Interviewer: An arginine stands among aromatic rings and leucines on a helix of our target, a response regulator transcription factor from an unclassified Dyadobacter.

The target sequence, possibly a single domain, is: MFTKREHEVLMLIGKGYNSAVIAEKLFISLETIRKHRANINKKLRQLGAEDVKLNVFAIRYANLNRSTT

The starting nanobody is: QVQLQESGGGLVQAGGSLRLSCAASGRGFSTYNMGWFRQAPGKEREFVAAVFVILDKTYYADSVKGRFTISRDNAKNTVFLQMNSLKPEDTAVYYCAGVDAHNFRITVSNIDYWGKGTQVTVSS

Co-folded model of the target and the binder:
Amino acid sequence: MFTKREHEVLMLIGKGYNSAVIAEKLFISLETIRKHRANINKKLRQLGAEDVKLNVFAIRYANLNRSTT
Amino acid sequence: QVQLQESGGGLVQAGGSLRLSCAASGRGFSTYNMGWFRQAPGKEREFVAAVFVILDKTYYADSVKGRFTISRDNAKNTVFLQMNSLKPEDTAVYYCAGVDAHNFRITVSNIDYWGKGTQVTVSS
């Protein structure tokens, strides 16, 4: 569902990093982060979850007791 | 590893109700999206309902909307399917299913854990 980069962006947003820091950590441009955030929001709308704010979603996503699969 | 066991199936008249339960054993129940699928004889297994952890939302197949309600009780490691206004077309084996919470596609091919199934038979 989410791409590898979208997963990485979600994890970092959920840990409290702003887009500039995320761009630095992932070695990508700020504009690329904005594209990933837009694509994540699009997927949330497709799931009928447009009422869930991206930051709230990312916190839940990152702070769930992770199972790696 | 998670093990899933369904209960509550049986024979019921059209218009009646049943409540299915799925007890999960093992660790990490609260980290799985849970759902129900069904398979009628000669047909493919199809989606019925799901409850998502991270989204905190429920989803239903169009054929059961307004009649079926999925719910979960994380303290009891149990997911339920309340089935009202049952029709002969609802006759099937009902399977409890679980997938990692970070997976937002609930399809037969993406399910990590299946229950053994419980038969529901709706007579006219």

How do the two meet?

Designer: Structures and binding changes alike are computed here, not measured in a lab. Numbering is sequential along each chain, with no antibody scheme.

In the nanobody's CDR2, I54 lies against target F57, R60, Y61 and L64, with a backbone hydrogen bond to R60, that arginine. Binder L55 meets target L47 and F57, and binder K57 forms a salt bridge with target D51. From CDR3, H102 rests on target Y61, while F104 spans target M1, F2, L47, F57 and Y61. Each mutant is compared with the template, meaning the best nanobody so far.

Interviewer: What happens with S30D, D56V and Y59F?

Designer: This mutant is predicted to bind more tightly and becomes the template. In CDR2, D56 only grazed target R60, whereas valine packs against it, plausibly using the arginine's nonpolar stem. F59 gives up the tyrosine's hydrogen bond to the target L47 backbone, and binder L55 also loses its packing on that leucine. In CDR1, position 30 loses a faint touch on target L64. Valine is a likely contributor, but the mutations arrive together.

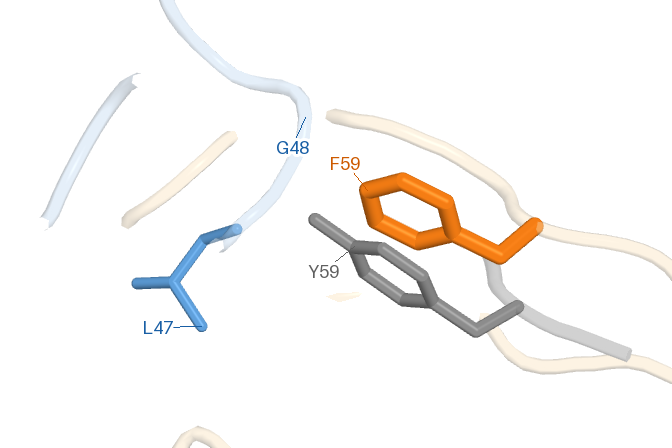
Y59F is shown beside target L47 and G48, with the old side chain gray, the new one orange and target residues blue. The close-ups each come from a single predicted structure, whose polar contacts are dashed; the discussion ignores those that don't recur across predictions.

Interviewer: And reversing one of those, with F59Y?

Designer: Predicted binding is about the same, so the template keeps F59. Tyrosine regains the backbone hydrogen bond and packs on target L47, as binder L55 does again. Either ring seems to serve, perhaps because the bond only repays the cost of taking the hydroxyl out of water.

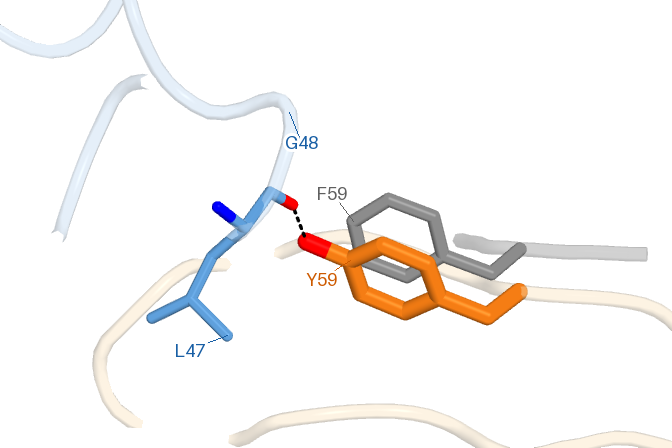
F59Y is shown beside target L47 and G48.

Interviewer: What about V56I, F104L and R105Y?

Designer: The mutant is predicted to bind far more weakly, with no reliable placement on the target. In the template, V56 leans on target R60, R105 merely brushes target M1, and F104 covers the hydrophobic patch around target F2, L47 and F57. I suspect leucine cannot replace that broad ring, though its effect isn't isolated.

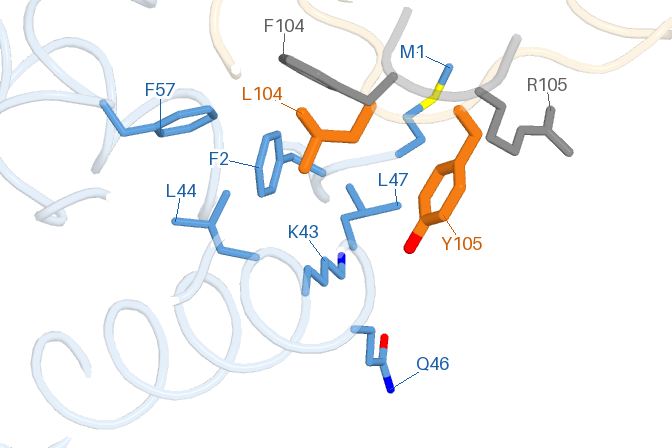
F104L and R105Y appear with target residues including M1, F2, L47 and F57.

Interviewer: How do I54L, L55N and V56T fare?

Designer: Together they are predicted to make the nanobody bind much more weakly. These CDR2 residues form a nonpolar run over target F57, R60, Y61 and L64. Reshaping one and making two more polar probably spoils that fit, but the mutant's pose is too uncertain to show how.

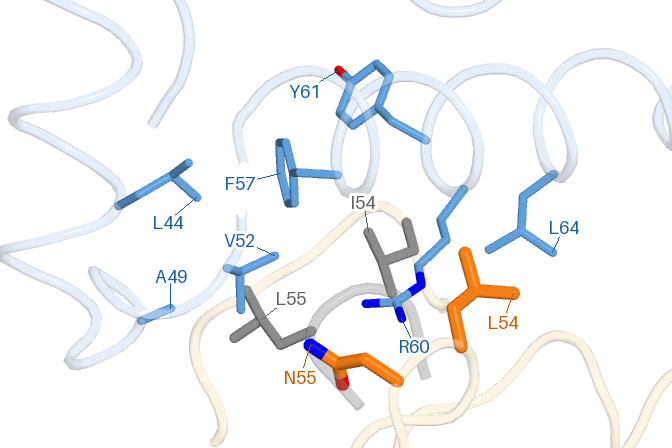
I54L and L55N are laid onto the template's pose near target F57, R60, Y61 and L64.

Interviewer: What does V53Y do alone?

Designer: It is predicted to bind far more weakly, and no dependable complex emerges. This CDR2 valine hardly reaches target L64, so lost contacts don't explain the result. A bulky ring might crowd the interface or distort the loop.

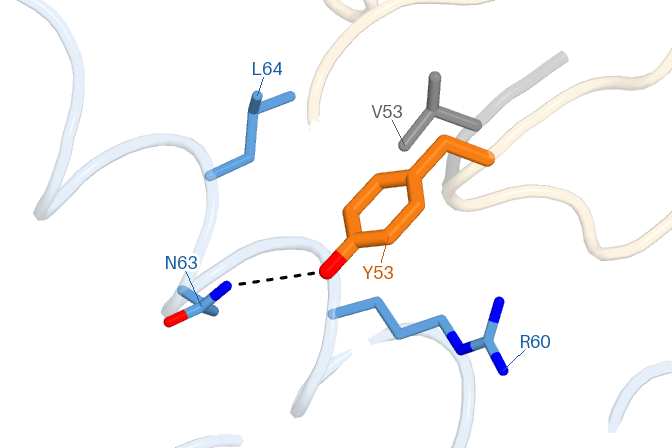
V53Y is drawn with target R60, N63 and L64.

Interviewer: And H102F, in CDR3?

Designer: With that mutation the nanobody is predicted to bind more tightly, and it is carried forward. Histidine packed on target Y61 and L64 and hydrogen bonded to the target's Y61 backbone and N65. Phenylalanine forms neither bond but packs on all three residues, suggesting that this stretch of helix favors a larger nonpolar face. Elsewhere, binder T31 shifts from target L64 to T68, and binder L55 gains a backbone hydrogen bond to target R60.

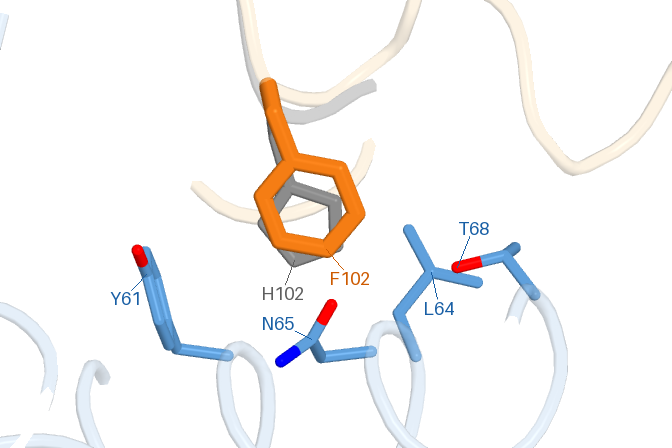
H102F is shown with target Y61, L64, N65 and T68.

Interviewer: What comes of T31E, I54K and V56D?

Designer: This combination is predicted to bind much more weakly and has no trustworthy pose. It puts charges where T31 met target T68, V56 met target R60, and I54 nestled among target F57, R60, Y61 and L64. Burying lysine in that largely nonpolar spot is probably costly, although the two acids may contribute.

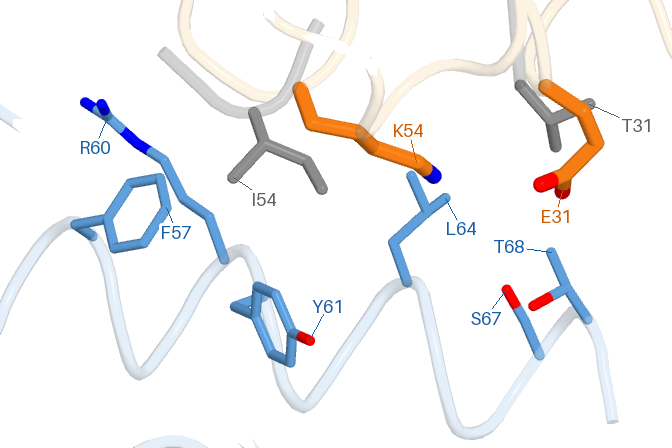
I54K and T31E are overlaid on the template's pose near target F57, R60, Y61, L64 and T68.

Interviewer: What about I54A, A101G and R105Q?

Designer: The mutant is predicted to bind more weakly. A54 still reaches target F57 and R60 but loses target Y61 and L64. In CDR3, position 101 still skims target L64, and position 105 loses a marginal touch on target L47. Binder V53 now packs on target L64, while T31's packing and L55's backbone bond disappear from the binder's contacts. Alanine probably leaves the isoleucine's space underfilled.

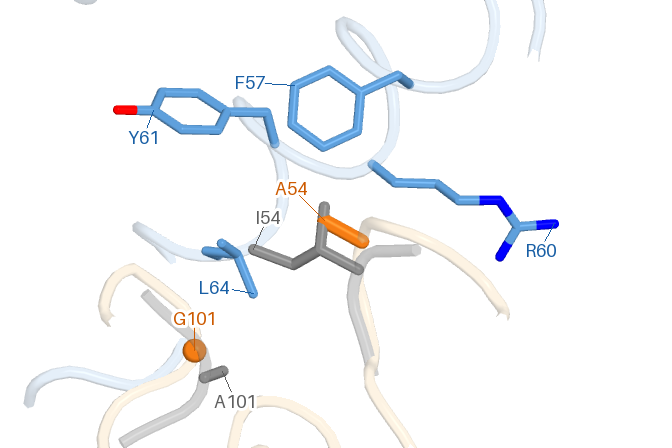
I54A and A101G appear with target F57, R60, Y61 and L64.

Interviewer: And I54W?

Designer: The tryptophan mutant is predicted to bind far more weakly, and it cannot be placed with confidence. As a single mutation, it suggests that hydrophobicity is not enough here. The space among target F57, R60, Y61 and L64 seems to fit isoleucine but not a double ring.

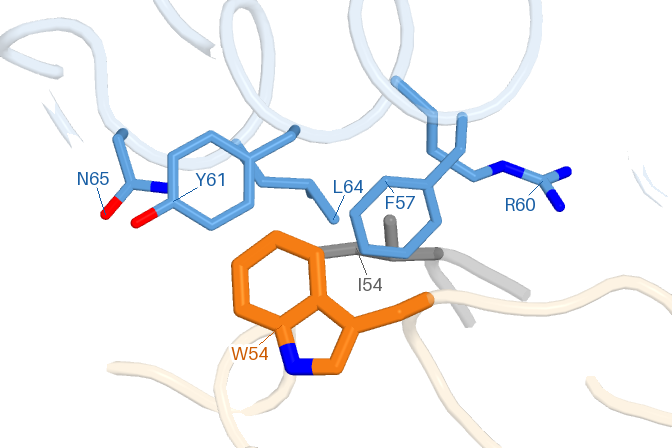
I54W is shown among target F57, R60, Y61, L64 and N65.

Interviewer: How about F52N, V56D and K57L, all in CDR2?

Designer: That set is predicted to bind much more weakly. D56 keeps the packing on target R60 and adds a salt bridge to it. L57 still lies on target A49 and V52 but loses the lysine's bridge to target D51, and binder T31 leaves target T68. Binder position 52 has no steady contact either way, though its ring might support the loop. A new salt bridge evidently doesn't guarantee a net gain.

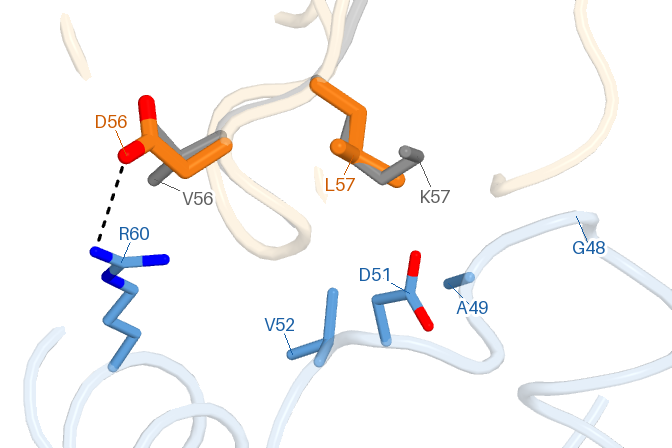
K57L and V56D are drawn with target A49, D51, V52 and R60.

Interviewer: What does R105Q do by itself?

Designer: It leaves predicted binding essentially unchanged, and the template stays. Arginine only brushed target L47, and glutamine makes no lasting contact. That points to I54A or A101G as the source of the loss in the earlier mutant containing R105Q.

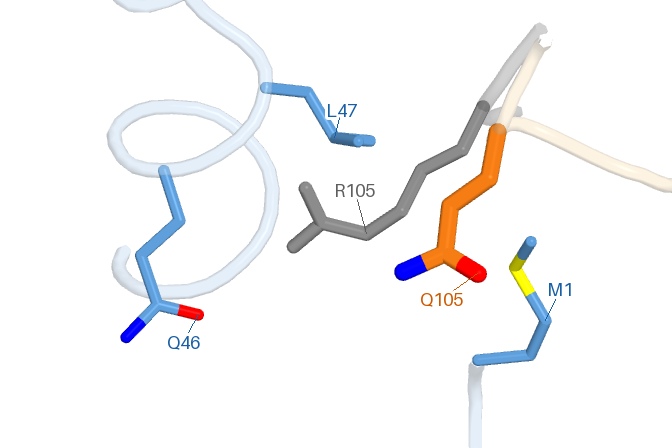
R105Q is shown near target M1, Q46 and L47.

Interviewer: And L55E?

Designer: With glutamate there, the nanobody is predicted to bind far more weakly, without a credible pose. Leucine sat against target A49 and F57, with a backbone bond to target R60. A carboxylate would presumably shed water on that nonpolar surface and get little in return.

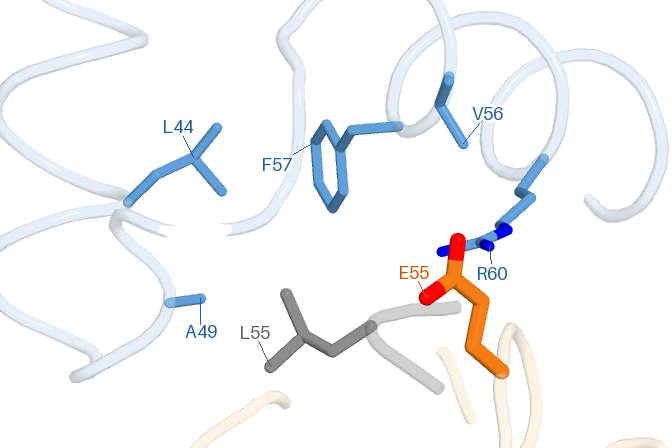
L55E is laid onto the template's pose near target A49, F57 and R60.

Interviewer: What happens with F102L, F104L and R105G?

Designer: This CDR3 mutant is predicted to bind much more weakly, and its position is unresolved. It removes one ring from target Y61, L64 and N65 and another from target F2, L47, F57 and Y61. Leucines offer less flat surface and glycine may loosen the loop, but I can't separate those effects.

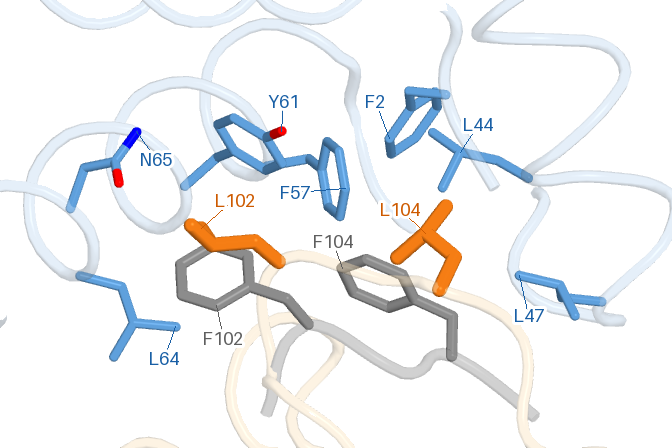
F104L and F102L appear with target F2, L47, F57, Y61, L64 and N65.

Interviewer: And L55W, K57D and R105L?

Designer: The result is predicted to bind far more weakly, with no reliable structure to inspect. Binder K57 paired with target D51, so aspartate there would likely be repelled. Tryptophan may also overfill the leucine's place on target A49 and F57. Binder R105 had little contact to lose.

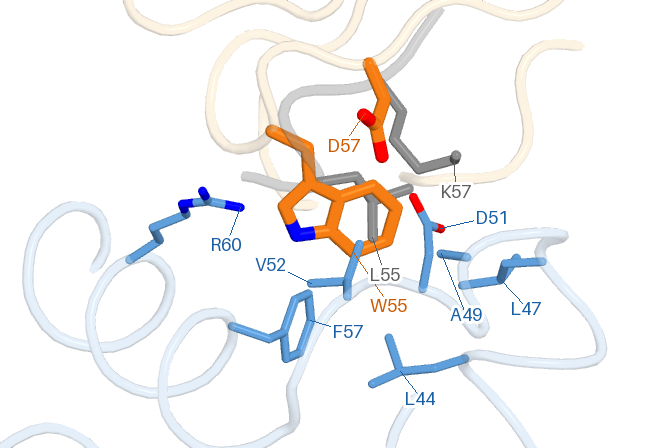
L55W and K57D are overlaid on the template's pose near target A49, D51, F57 and R60.

Interviewer: What about D30F, T58A and D100S?

Designer: This mutant is predicted to bind more tightly, and all three mutations enter the template. In CDR1, D30 had no steady contact, while F30 packs on target L64, plausibly extending the nonpolar cover of the helix. Binder positions 58 in CDR2 and 100 in CDR3 make no steady contact before or after, though indirect effects remain possible.

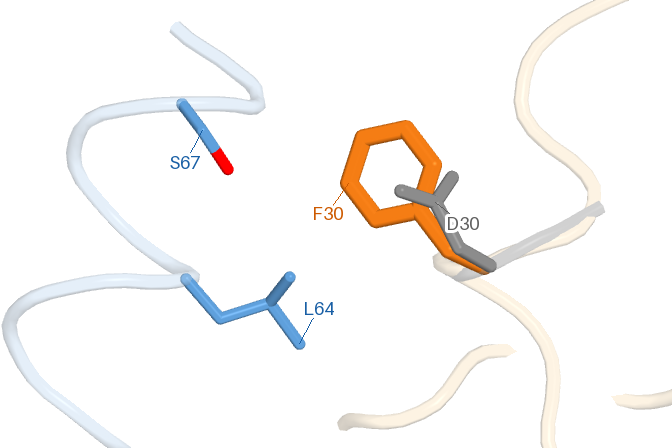
D30F is shown with target L64 and S67.

Interviewer: How do F30I, I54Y and K57Q fare?

Designer: They yield a nanobody predicted to bind much more weakly, in no well-defined orientation. The ring on target L64 goes, as does the charge that paired with target D51. Tyrosine at binder position 54 may also be too bulky beside target F57 and Y61, as tryptophan seemed to be.

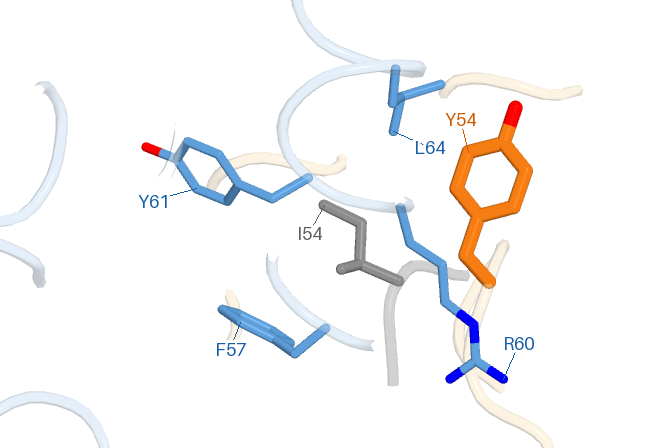
I54Y is laid onto the template's pose among target F57, R60, Y61 and L64.

Interviewer: And F59D?

Designer: It is predicted to bind far more weakly. In this template F59 rests on target G48, whereas aspartate has no steady contact. Binder L55 and K57 both lose target A49, and L55 loses its backbone bond to target R60, although K57 gains a hydrogen bond to the target L47 backbone. Since tyrosine served about as well as phenylalanine earlier, I infer that a ring here helps seat CDR2.

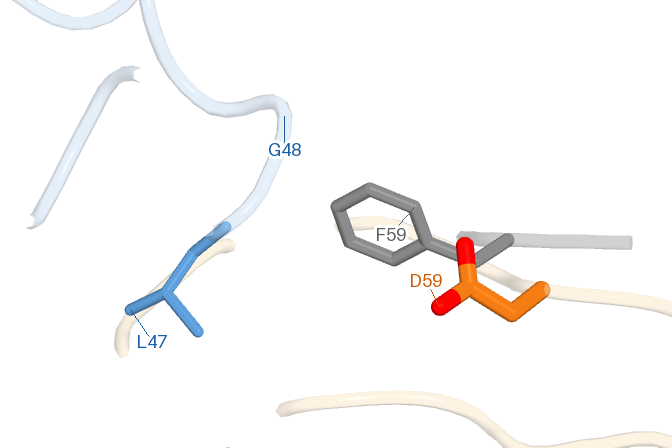
F59D is drawn beside target L47 and G48.

Interviewer: What comes of F30M, I54Q and F102L?

Designer: The mutant is predicted to bind much more weakly, and its contacts can't be read with confidence. All three original side chains lay on target L64, with I54 and F102 also on target Y61. Removing two rings and adding a polar amide probably erodes that shared cluster.

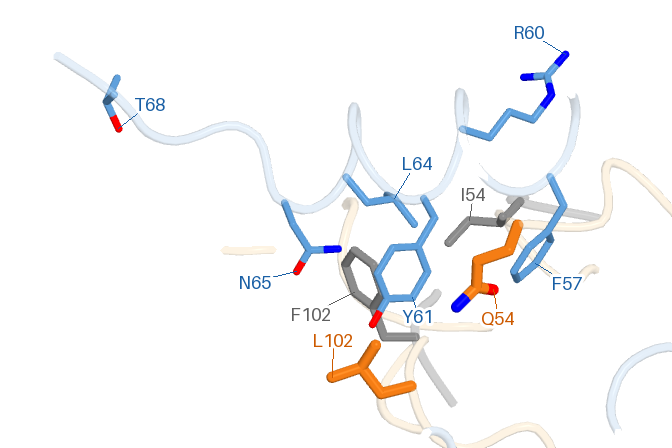
I54Q and F102L appear with target F57, R60, Y61, L64 and N65.

Interviewer: And L55A, F102S and F104S?

Designer: These are predicted to make it bind far more weakly, with no convincing pose. Binder L55 and F104 shared target F57, while F102 and F104 shared target Y61. Such small replacements would likely leave both target rings poorly covered.

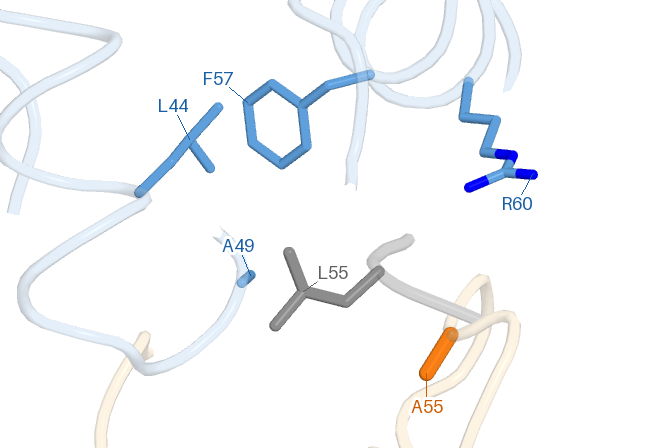
L55A is overlaid on the template's pose near target L44, A49, F57 and R60.

Interviewer: Which design is best overall?

Designer: The template that gained D30F, T58A and D100S. Relative to the start it carries S30F, D56V, T58A, Y59F, D100S and H102F. It is predicted to bind far more tightly than the starting nanobody, with moderate confidence in the modelled interface.

Its sequence is: QVQLQESGGGLVQAGGSLRLSCAASGRGFFTYNMGWFRQAPGKEREFVAAVFVILVKAFYADSVKGRFTISRDNAKNTVFLQMNSLKPEDTAVYYCAGVSAFNFRITVSNIDYWGKGTQVTVSS

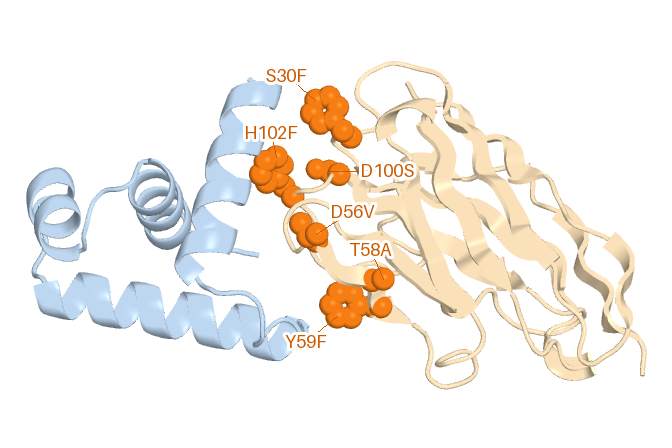
The final complex shows the target in pale blue and the nanobody in pale orange, with side chains that differ from the start as orange spheres.

Interviewer: So what does this target want from a binder?

Designer: The predictions favor closely fitted nonpolar cover over target F57, R60, Y61 and L64. In CDR2, that means isoleucine at 54 and leucine at 55, both with backbone bonds to target R60, and probably valine at 56. Beside them, the favored designs keep lysine at 57 facing target D51, and phenylalanine or tyrosine at 59.

In CDR3, the predictions favor phenylalanine at 102 against the helix and at 104 reaching toward target F2 and L47. A CDR1 phenylalanine at 30 may add cover on target L64. The evidence for binder positions 30, 56, 57 and 104 comes only from combined mutations, so it is less direct.

On the binder, they argue against bulky rings at 53 or 54, acids at 55 or 59, and probably smaller or polar replacements for the central hydrophobic residues. Extra hydrogen bonds or salt bridges don't reliably improve predicted binding here, and side chain shape appears to matter more.